# Nanobody Variants Against a Hemerythrin-like Protein

The target is a hemerythrin-like domain-containing protein from Alphaproteobacteria.

Target sequence: MDNAGEFNPIEPIPHDLLREPLIWFFAEHYRHRDVCARLSDLSRSIVFDDVALRDVYVFLDRDLPLHVIDEEDDLFPLLRRRCEPDDQIEKVLGMLSAEHANDMMDATAVKALVARALAEQSGLASFAEARSTIEPFCQQQKRHIAMENAVVLPIARHRLNELDLISLGQRLAARRGLGDPFKDAP

Starting nanobody, numbered sequentially along the chain: EVQLVESGGGVVQPGGSLRLSCAASGFDIEDNIMYWYRQAAGIERELIAAIFFPVLVRYVDSVKGRFTISRDNSENTMYLQMNSLRAEDTGLYYCATQEYVDFGNEPDYWGQGTLVTVSS

Co-folded model of the target and the binder:
Amino acid sequence: MDNAGEFNPIEPIPHDLLREPLIWFFAEHYRHRDVCARLSDLSRSIVFDDVALRDVYVFLDRDLPLHVIDEEDDLFPLLRRRCEPDDQIEKVLGMLSAEHANDMMDATAVKALVARALAEQSGLASFAEARSTIEPFCQQQKRHIAMENAVVLPIARHRLNELDLISLGQRLAARRGLGDPFKDAP
Amino acid sequence: EVQLVESGGGVVQPGGSLRLSCAASGFDIEDNIMYWYRQAAGIERELIAAIFFPVLVRYVDSVKGRFTISRDNSENTMYLQMNSLRAEDTGLYYCATQEYVDFGNEPDYWGQGTLVTVSS
């Protein structure tokens, strides 16, 4: 049985990765990118895939809002504190924060389509508005993630100190009801 | 299929100018980070400039003030305007991009390079 192709990119990131919070953010962005790929595929299929639709719904309902809070409440404030004027961080963060607000509104529309597909036991392509709602959302999310990975996270790696990173990992864990990733470290 | 084609290289005297072009196909440059790299003989390629609309334009210190990166989304083309050229600017110039930016990754897609020679 081939096990390499059965990895589920929506699965939760391991708790121990919160000791490396910037790597954790890259991993979360990878998961989000994979959700967009799944959504795009689902939007083109009339086949009802209950498991895939539920997985995407849960991610949009739970993981996406948490990720927005992770950035708005934890990562972005740290960056504002540590960055220098030449980093031009406020322009980037202002744009990304505005995108977060719009993206959450768009995600609500996508979730409604997914919920309808689940209720009617239909593939998303059965709905006339599915592709025109989902494709722009996925394109914007991919671009949003690319900006965070290409600009925000490299600046964070350069500017945040060890105590900042410990604090960030602790806050990410606490938001998820997890124990302190550093308390019992070997 | 993603393709990048550089052009505009040539021979120029110190203090001169050149404008490089990178024509892209298979993706929209508006939606992706784009890079210029250069490679002198016997040295690894070095990043010299990056652009990601609307907020990122970055340069390595050795080219700041002399080089300007820009783009034309309607032509799907990126440019590098090189002014006040110096002998140490001699090398192969590549444009590059990444499909997915990840921790520690190098660009996925590269052009073939265009040669710039700065000599008397």
């Amino acid at each position: 049985m081939d096990n390499a192709g059965e990895f589920n990119p929506i699965e939760p990131i391991p708790h121990d990765l919160l000791r490396e919070p910037l790597i954790w953010f890259f991993a979360e962005h990878y998961r989000h990118r994979d959700v967009c790929a799944r959504l795009s595929d689902l939007s083109r299929s009339i086949v009802f895939d209950d498991v895939a639709l539920r997985d995407v719904y849960v991610f949009l309902d739970r993981d996406l809002p948490l990720h927005v809070i992770d950035e708005e409440d934890d990562l972005f404030p740290l960056l504002r504190r540590r960055c220098e004027p030449d980093d031009q961080i406020e322009k980037v963060l202002g744009m990304l924060s505005a995108e977060h607000a719009n993206d959450m509104m768009d995600a609500t529309a996508v979730k409604a389509l997914v919920a309808r597909a689940l209720a009617e036991q239909s593939g998303l392509a059965s709905f006339a508005e599915a592709r025109s709602t989902i494709e722009p959302f996925c394109q914007q999310q991919k671009r949003h993630i690319a900006m965070e990975n290409a600009v925000v996270l490299p600046i964070a790696r350069h500017r945040l100190n060890e105590l900042d990173l410990i604090s960030l990992g602790q806050r990410l864990a606490a938001r998820r009801g997890l124990g302190d990733p550093f308390k019992d470290a070997p | 299929e993603v393709q990048l084609v550089e052009s505009g290289g040539g021979v120029v005297q110190p203090g001169g100018s050149l404008r490089l072009s990178c024509a892209a196909s298979g993706f929209d440059i508006e939606d992706n980070i784009m890079y210029w790299y250069r490679q002198a003989a016997g040295i690894e390629r070095e990043l010299i400039a990056a652009i990601f609309f609307p907020v990122l334009v970055r340069y390595v210190d050795s080219v700041k003030g002399r080089f300007t990166i820009s783009r034309d989304n309607s032509e799907n083309t990126m440019y590098l305007q090189m002014n006040s050229l110096r002998a140490e600017d001699t090398g192969l110039y590549y444009c590059a991009t990444q499909e997915y930016v990840d921790f520690g990754n190098e660009p996925d897609y590269w052009g073939q390079g265009t040669l710039v020679t700065v000599s008397s």

All structures and outcomes here are computed predictions, not measurements.

## Step 1: E30W

The binder's E30, in CDR1, grazes target R143. What does a bulky tryptophan do here?

Result: The variant is far inferior by the score, so the starting design remains the incumbent. No reliable pose emerges to explain why.

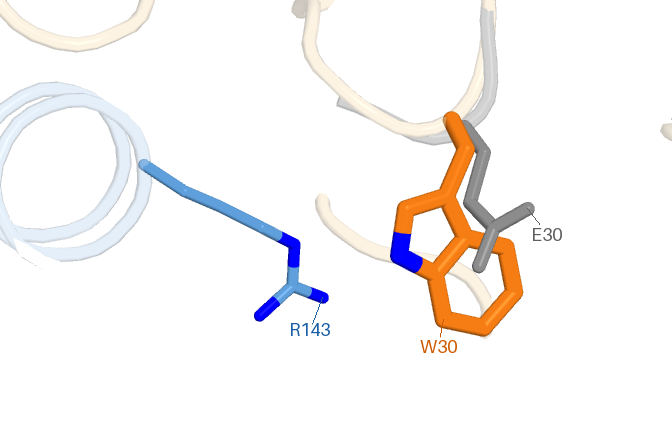
E30W overlaid on the incumbent's pose near target R143, with the old side chain gray, the new one orange and target residues blue. Each close-up shows one of several predicted models, with close polar atoms joined by dashes; only those that persist from model to model count as bonds in the text.

## Step 2: Y100V

In CDR3, Y100 rests against target Y30 and R33 and hydrogen-bonds to N149 and the backbone of F26 and Y30. How does valine compare?

Result: By the score, it is far inferior, and its placement is uncertain. Valine probably lacks the reach and polarity for those contacts.

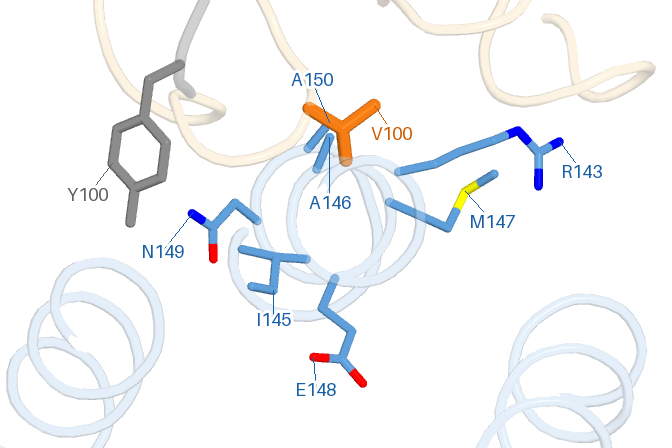
Y100V overlaid on the incumbent's pose, near target I145, A146 and N149.

## Step 3: F53S/R58Y/V101Y

The backbones of binder F53 and V101 hydrogen-bond to target R143 and N149, respectively. V101 also touches target N149 and A150, while binder R58 bonds to target D87's backbone. What follows from replacing all three?

Result: The combination is far inferior by the score. With no dependable pose, no single mutation can be blamed.

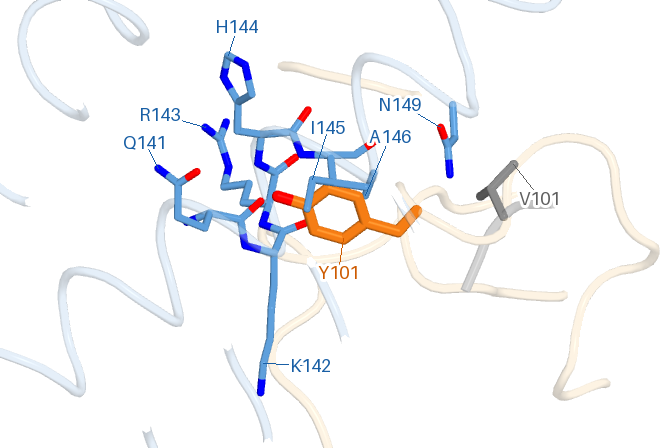
V101Y overlaid on the incumbent's pose, near target I145, A146 and N149.

## Step 4: R58I

R58, in CDR2, hydrogen-bonds to the backbone of target D87. How does isoleucine fare?

Result: It is inferior by the score and cannot be placed reliably. Its side chain cannot donate that hydrogen bond, a plausible cost.

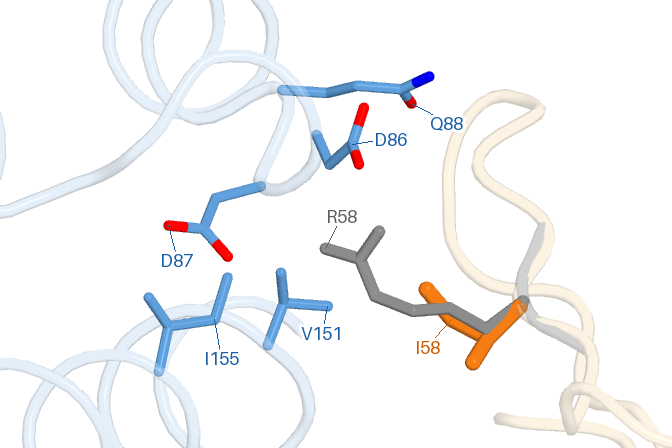
R58I overlaid on the incumbent's pose, near target D87 and Q88.

## Step 5: Y100F

Binder Y100 lies against target Y30 and R33 and hydrogen-bonds to F26, Y30 and N149. What happens with the same ring but no hydroxyl?

Result: The score ranks phenylalanine far inferior, and no clear pose forms. This suggests that a polar group matters here.

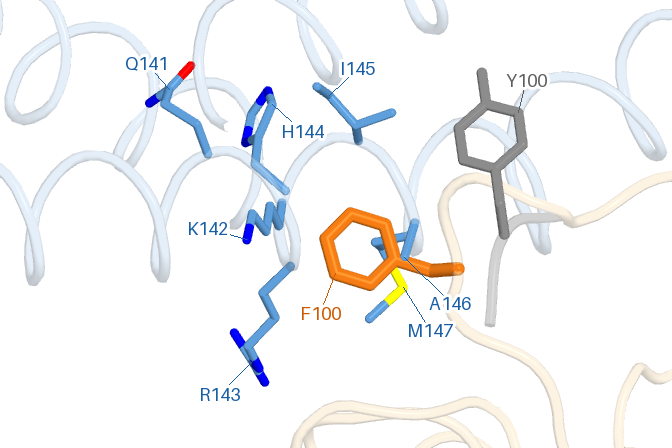
Y100F overlaid on the incumbent's pose, near target K142, I145 and A146.

## Step 6: I33V/F53P/L56E

Binder I33 brushes target A150, F53's backbone bonds to target R143, and L56 touches target V151. How does this trio of mutations rank?

Result: It is inferior by the score, with an unresolved pose. Proline may strain CDR2, or glutamate may suit its nonpolar neighbor poorly, but neither is tested alone.

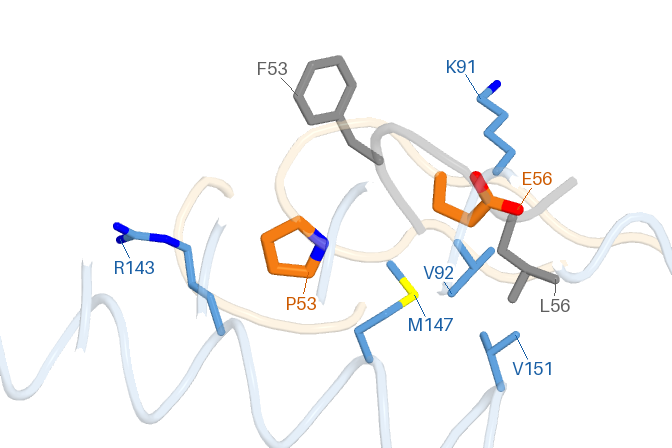
L56E and F53P, with target R143, M147 and V151.

## Step 7: F53Q/V55Y/F103L

Binder F53 bonds through its backbone to target R143. V55 nestles among target K91, V92, M95 and M147, and binder F103 meets target F26 and R157. What do these mutations bring?

Result: The variant proves inferior by the score. Tyrosine might crowd V55's niche, though no trustworthy pose singles out a cause.

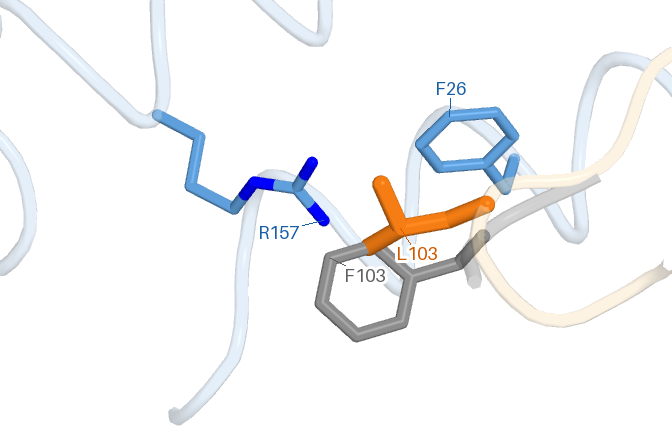
F103L, with target F26 and R157.

## Step 8: F52M/E99D/V101M

Binder F52 covers target A146, M147 and A150. E99's backbone bonds to target R33, and binder V101 engages target N149 and A150. How do chemically similar replacements perform?

Result: Together they are far inferior by the score and yield no credible pose. Shape may matter as much as chemical class.

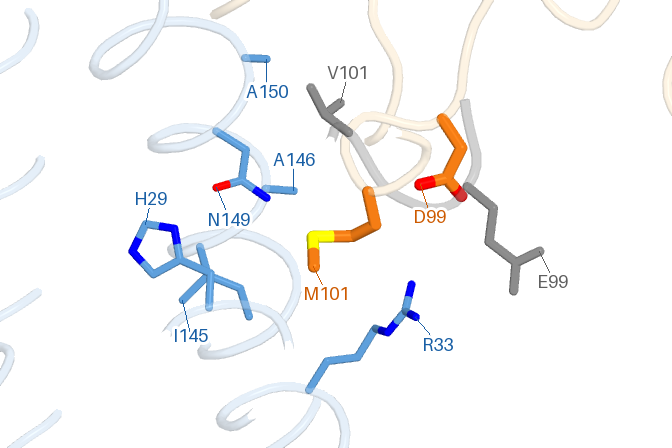
V101M and E99D, with target R33, N149 and A150.

## Step 9: E30D/F52I/V101I

Binder E30 skims target R143, F52 lies over target A146, M147 and A150, and V101 meets target N149 and A150. What comes of a shorter acid and two isoleucines?

Result: This design is far inferior by the score. Its pose is too uncertain for contacts to explain the drop.

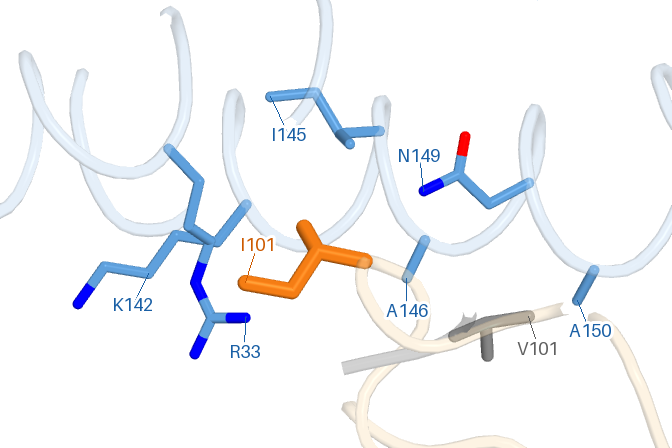
V101I overlaid on the incumbent's pose, near target N149 and A150.

## Step 10: Y100H

Binder Y100 contacts target F26, Y30, R33 and N149. How does histidine's smaller, polar ring compare?

Result: The two are about level by the score, and the incumbent stays. H100 keeps only the packing against target R33, and binder F52 loses target A150. A polar ring may suffice, although the reduced contacts do not explain the tie.

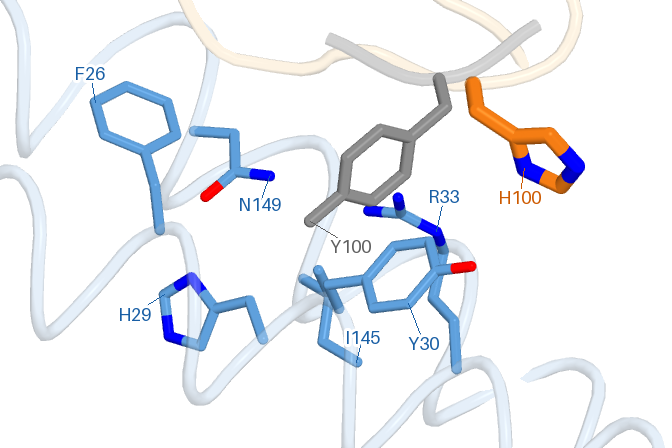
Y100H, with target Y30, R33 and N149.

## Step 11: P54N/E99R/D102T

Binder P54 touches target M95, E99's backbone bonds to target R33, and D102 grazes target F26. What is the effect of this more positive set?

Result: By the score it is far inferior, with no settled pose. Repulsion from target R33 is one possible contributor.

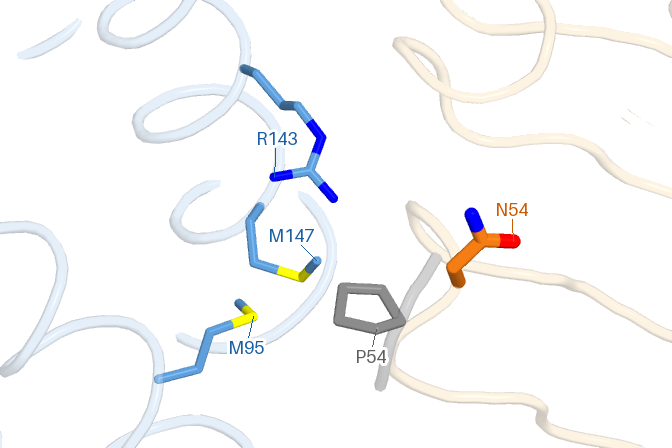
P54N overlaid on the incumbent's pose, near target M95, R143 and M147.

## Step 12: D31Y/F52H/D102A

Binder D31 forms a salt bridge with target R143, F52 covers target A146, M147 and A150, and D102 brushes target F26. Where does this variant land?

Result: It is far inferior by the score and lacks a reliable pose. Removing acids and putting a polar ring on a nonpolar patch could each contribute.

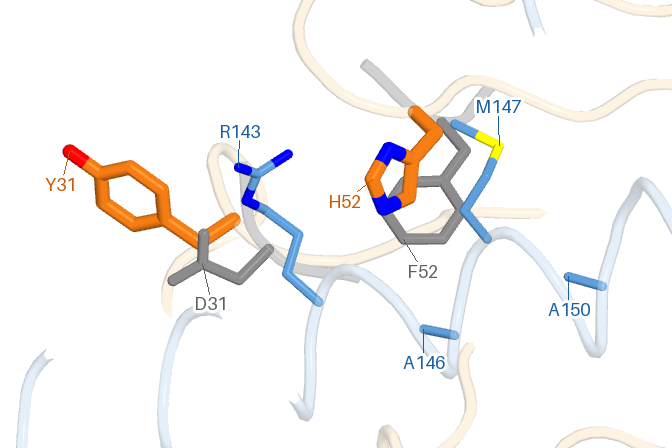
F52H and D31Y, with target R143, A146, M147 and A150.

## Step 13: F52Y

F52, in CDR2, sits on the target helix bearing A146, M147 and A150. What does adding a hydroxyl do?

Result: Tyrosine is superior by the score, and this variant becomes the incumbent. Y52 retains target M147 and A150 and trades A146 for V151. The ring may sit more favorably, since no new hydrogen bond appears.

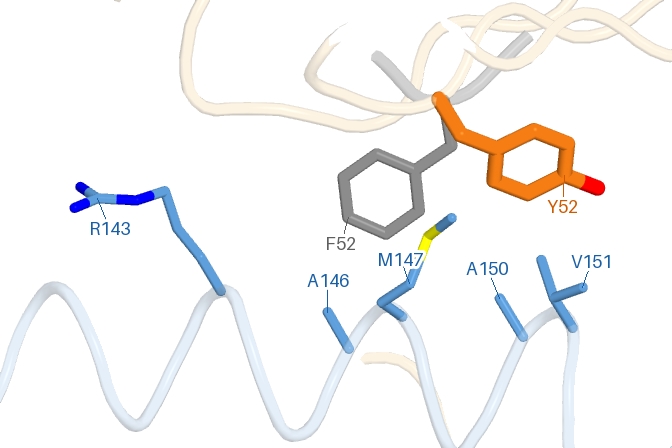
F52Y, with target A146, M147, A150 and V151.

## Step 14: P54D/V57T/Y100E

In the incumbent, P54 touches target M95, V57 has no steady partner, and Y100 leans on target Y30 and R33. How do two acids and a threonine fare?

Result: The set is superior by the score and carries forward. D54 forms a salt bridge with target R143, E100 forms one with target R33, and T57 grazes target Q88. Binder F53 gains target A146, while V55 gains target M95 and a backbone hydrogen bond to K91. Charge pairing probably helps, but each mutation's share is unknown.

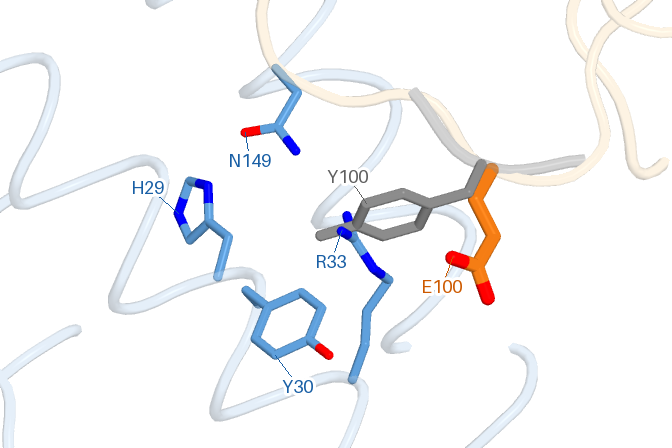
Y100E, with target Y30, R33 and N149.

## Step 15: N32Y/T57V/F103E

Binder N32 has no stable contact, T57 skims target Q88, and F103 rests on target I23, F26 and R157. What happens when all three change?

Result: A new incumbent emerges, superior by the score. E103 keeps target F26 and forms a salt bridge with R157, while binder Y32 and V57 only brush target K142 and Q88, respectively. Target R143 switches its salt bridge from binder D54 to D31, and binder L56 loses target V92. The R157 pairing is a plausible cause, though not isolated.

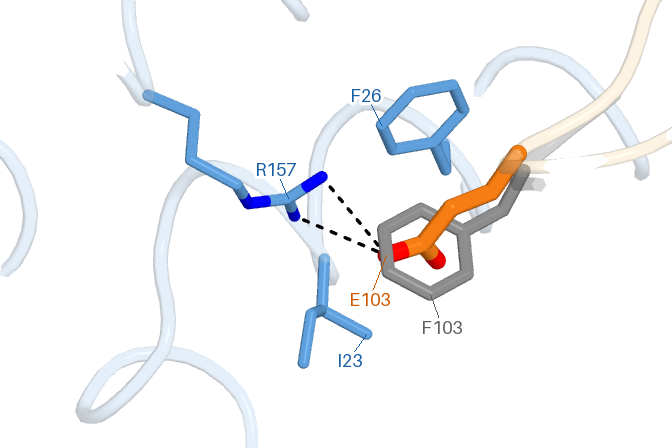
F103E, with target I23, F26 and R157.

## Step 16: Y32D/R58H/D102A

Binder Y32 grazes target K142, R58 bonds to target D87's backbone, and D102 now has a salt bridge with target R33. How does this combination compare?

Result: It is far inferior by the score and is not kept. Losing the R58 and D102 interactions may be responsible, but the pose is uncertain.

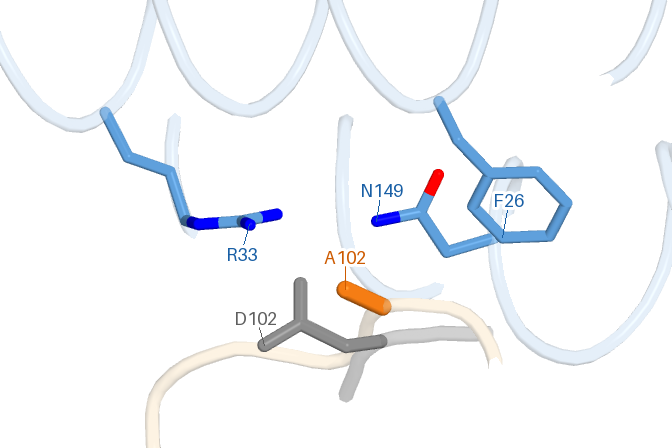
D102A, with target F26, R33 and N149.

## Step 17: E100Y

Binder E100 lies against target R33 in a salt bridge. What does returning to tyrosine do?

Result: The score ranks tyrosine superior, and it is kept. Y100 presses against target Y30, R33 and I145 and hydrogen-bonds to N149. Binder D31 gains target Q139, while V101 and D102 lose their bonds to target R33. A polar ring apparently outweighs the charge pair, so step 14 may have succeeded despite Y100E.

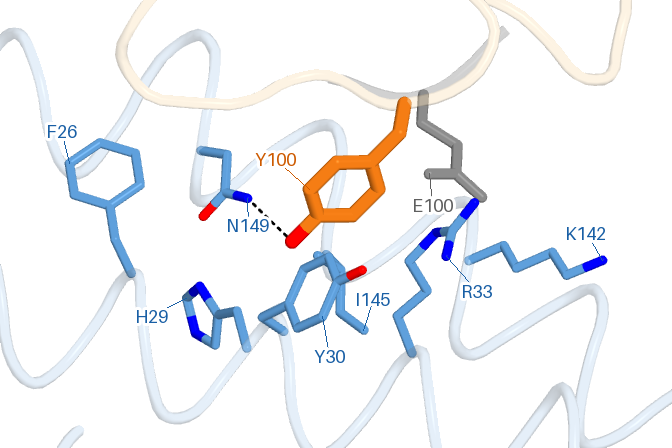
E100Y, with target Y30, R33, I145 and N149.

## What the predictions favor

The best design, from step 17, carries N32Y/F52Y/P54D/F103E. It is far superior to the start by the score, and its interface is confidently predicted.

Final sequence: EVQLVESGGGVVQPGGSLRLSCAASGFDIEDYIMYWYRQAAGIERELIAAIYFDVLVRYVDSVKGRFTISRDNSENTMYLQMNSLRAEDTGLYYCATQEYVDEGNEPDYWGQGTLVTVSS

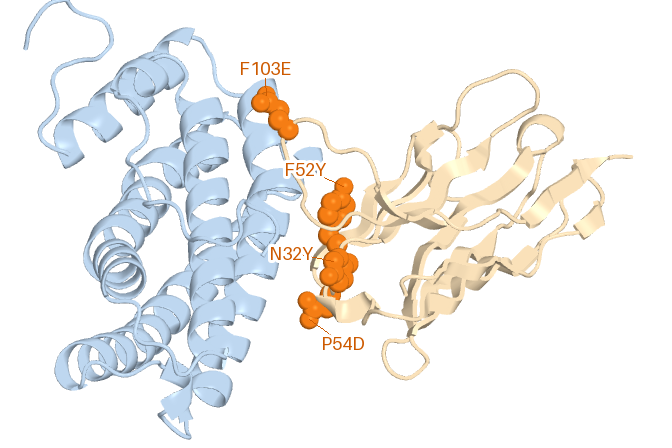
The final complex, with the target pale blue, the binder pale orange and side chains that differ from the start as orange spheres.

The predictions favor a nonpolar center flanked by acids. In CDR2, aromatic Y52 and F53 and compact V55 cover the target's helical patch of V92, M95, A146, M147, A150 and V151. In CDR3, position 100 favors a polar ring such as tyrosine, beside V101, whose backbone bonds to target N149. In the final model, binder D54 and E103 pair with target R143 and R157, although the evidence for both acids comes from combined mutations.

For predicted binding, avoid purely nonpolar side chains at binder position 100, tryptophan at 30 and isoleucine at 58. Combined mutations also argue, less firmly, against enlarging binder V55 or V101 and against removing the acids at 31 and 102.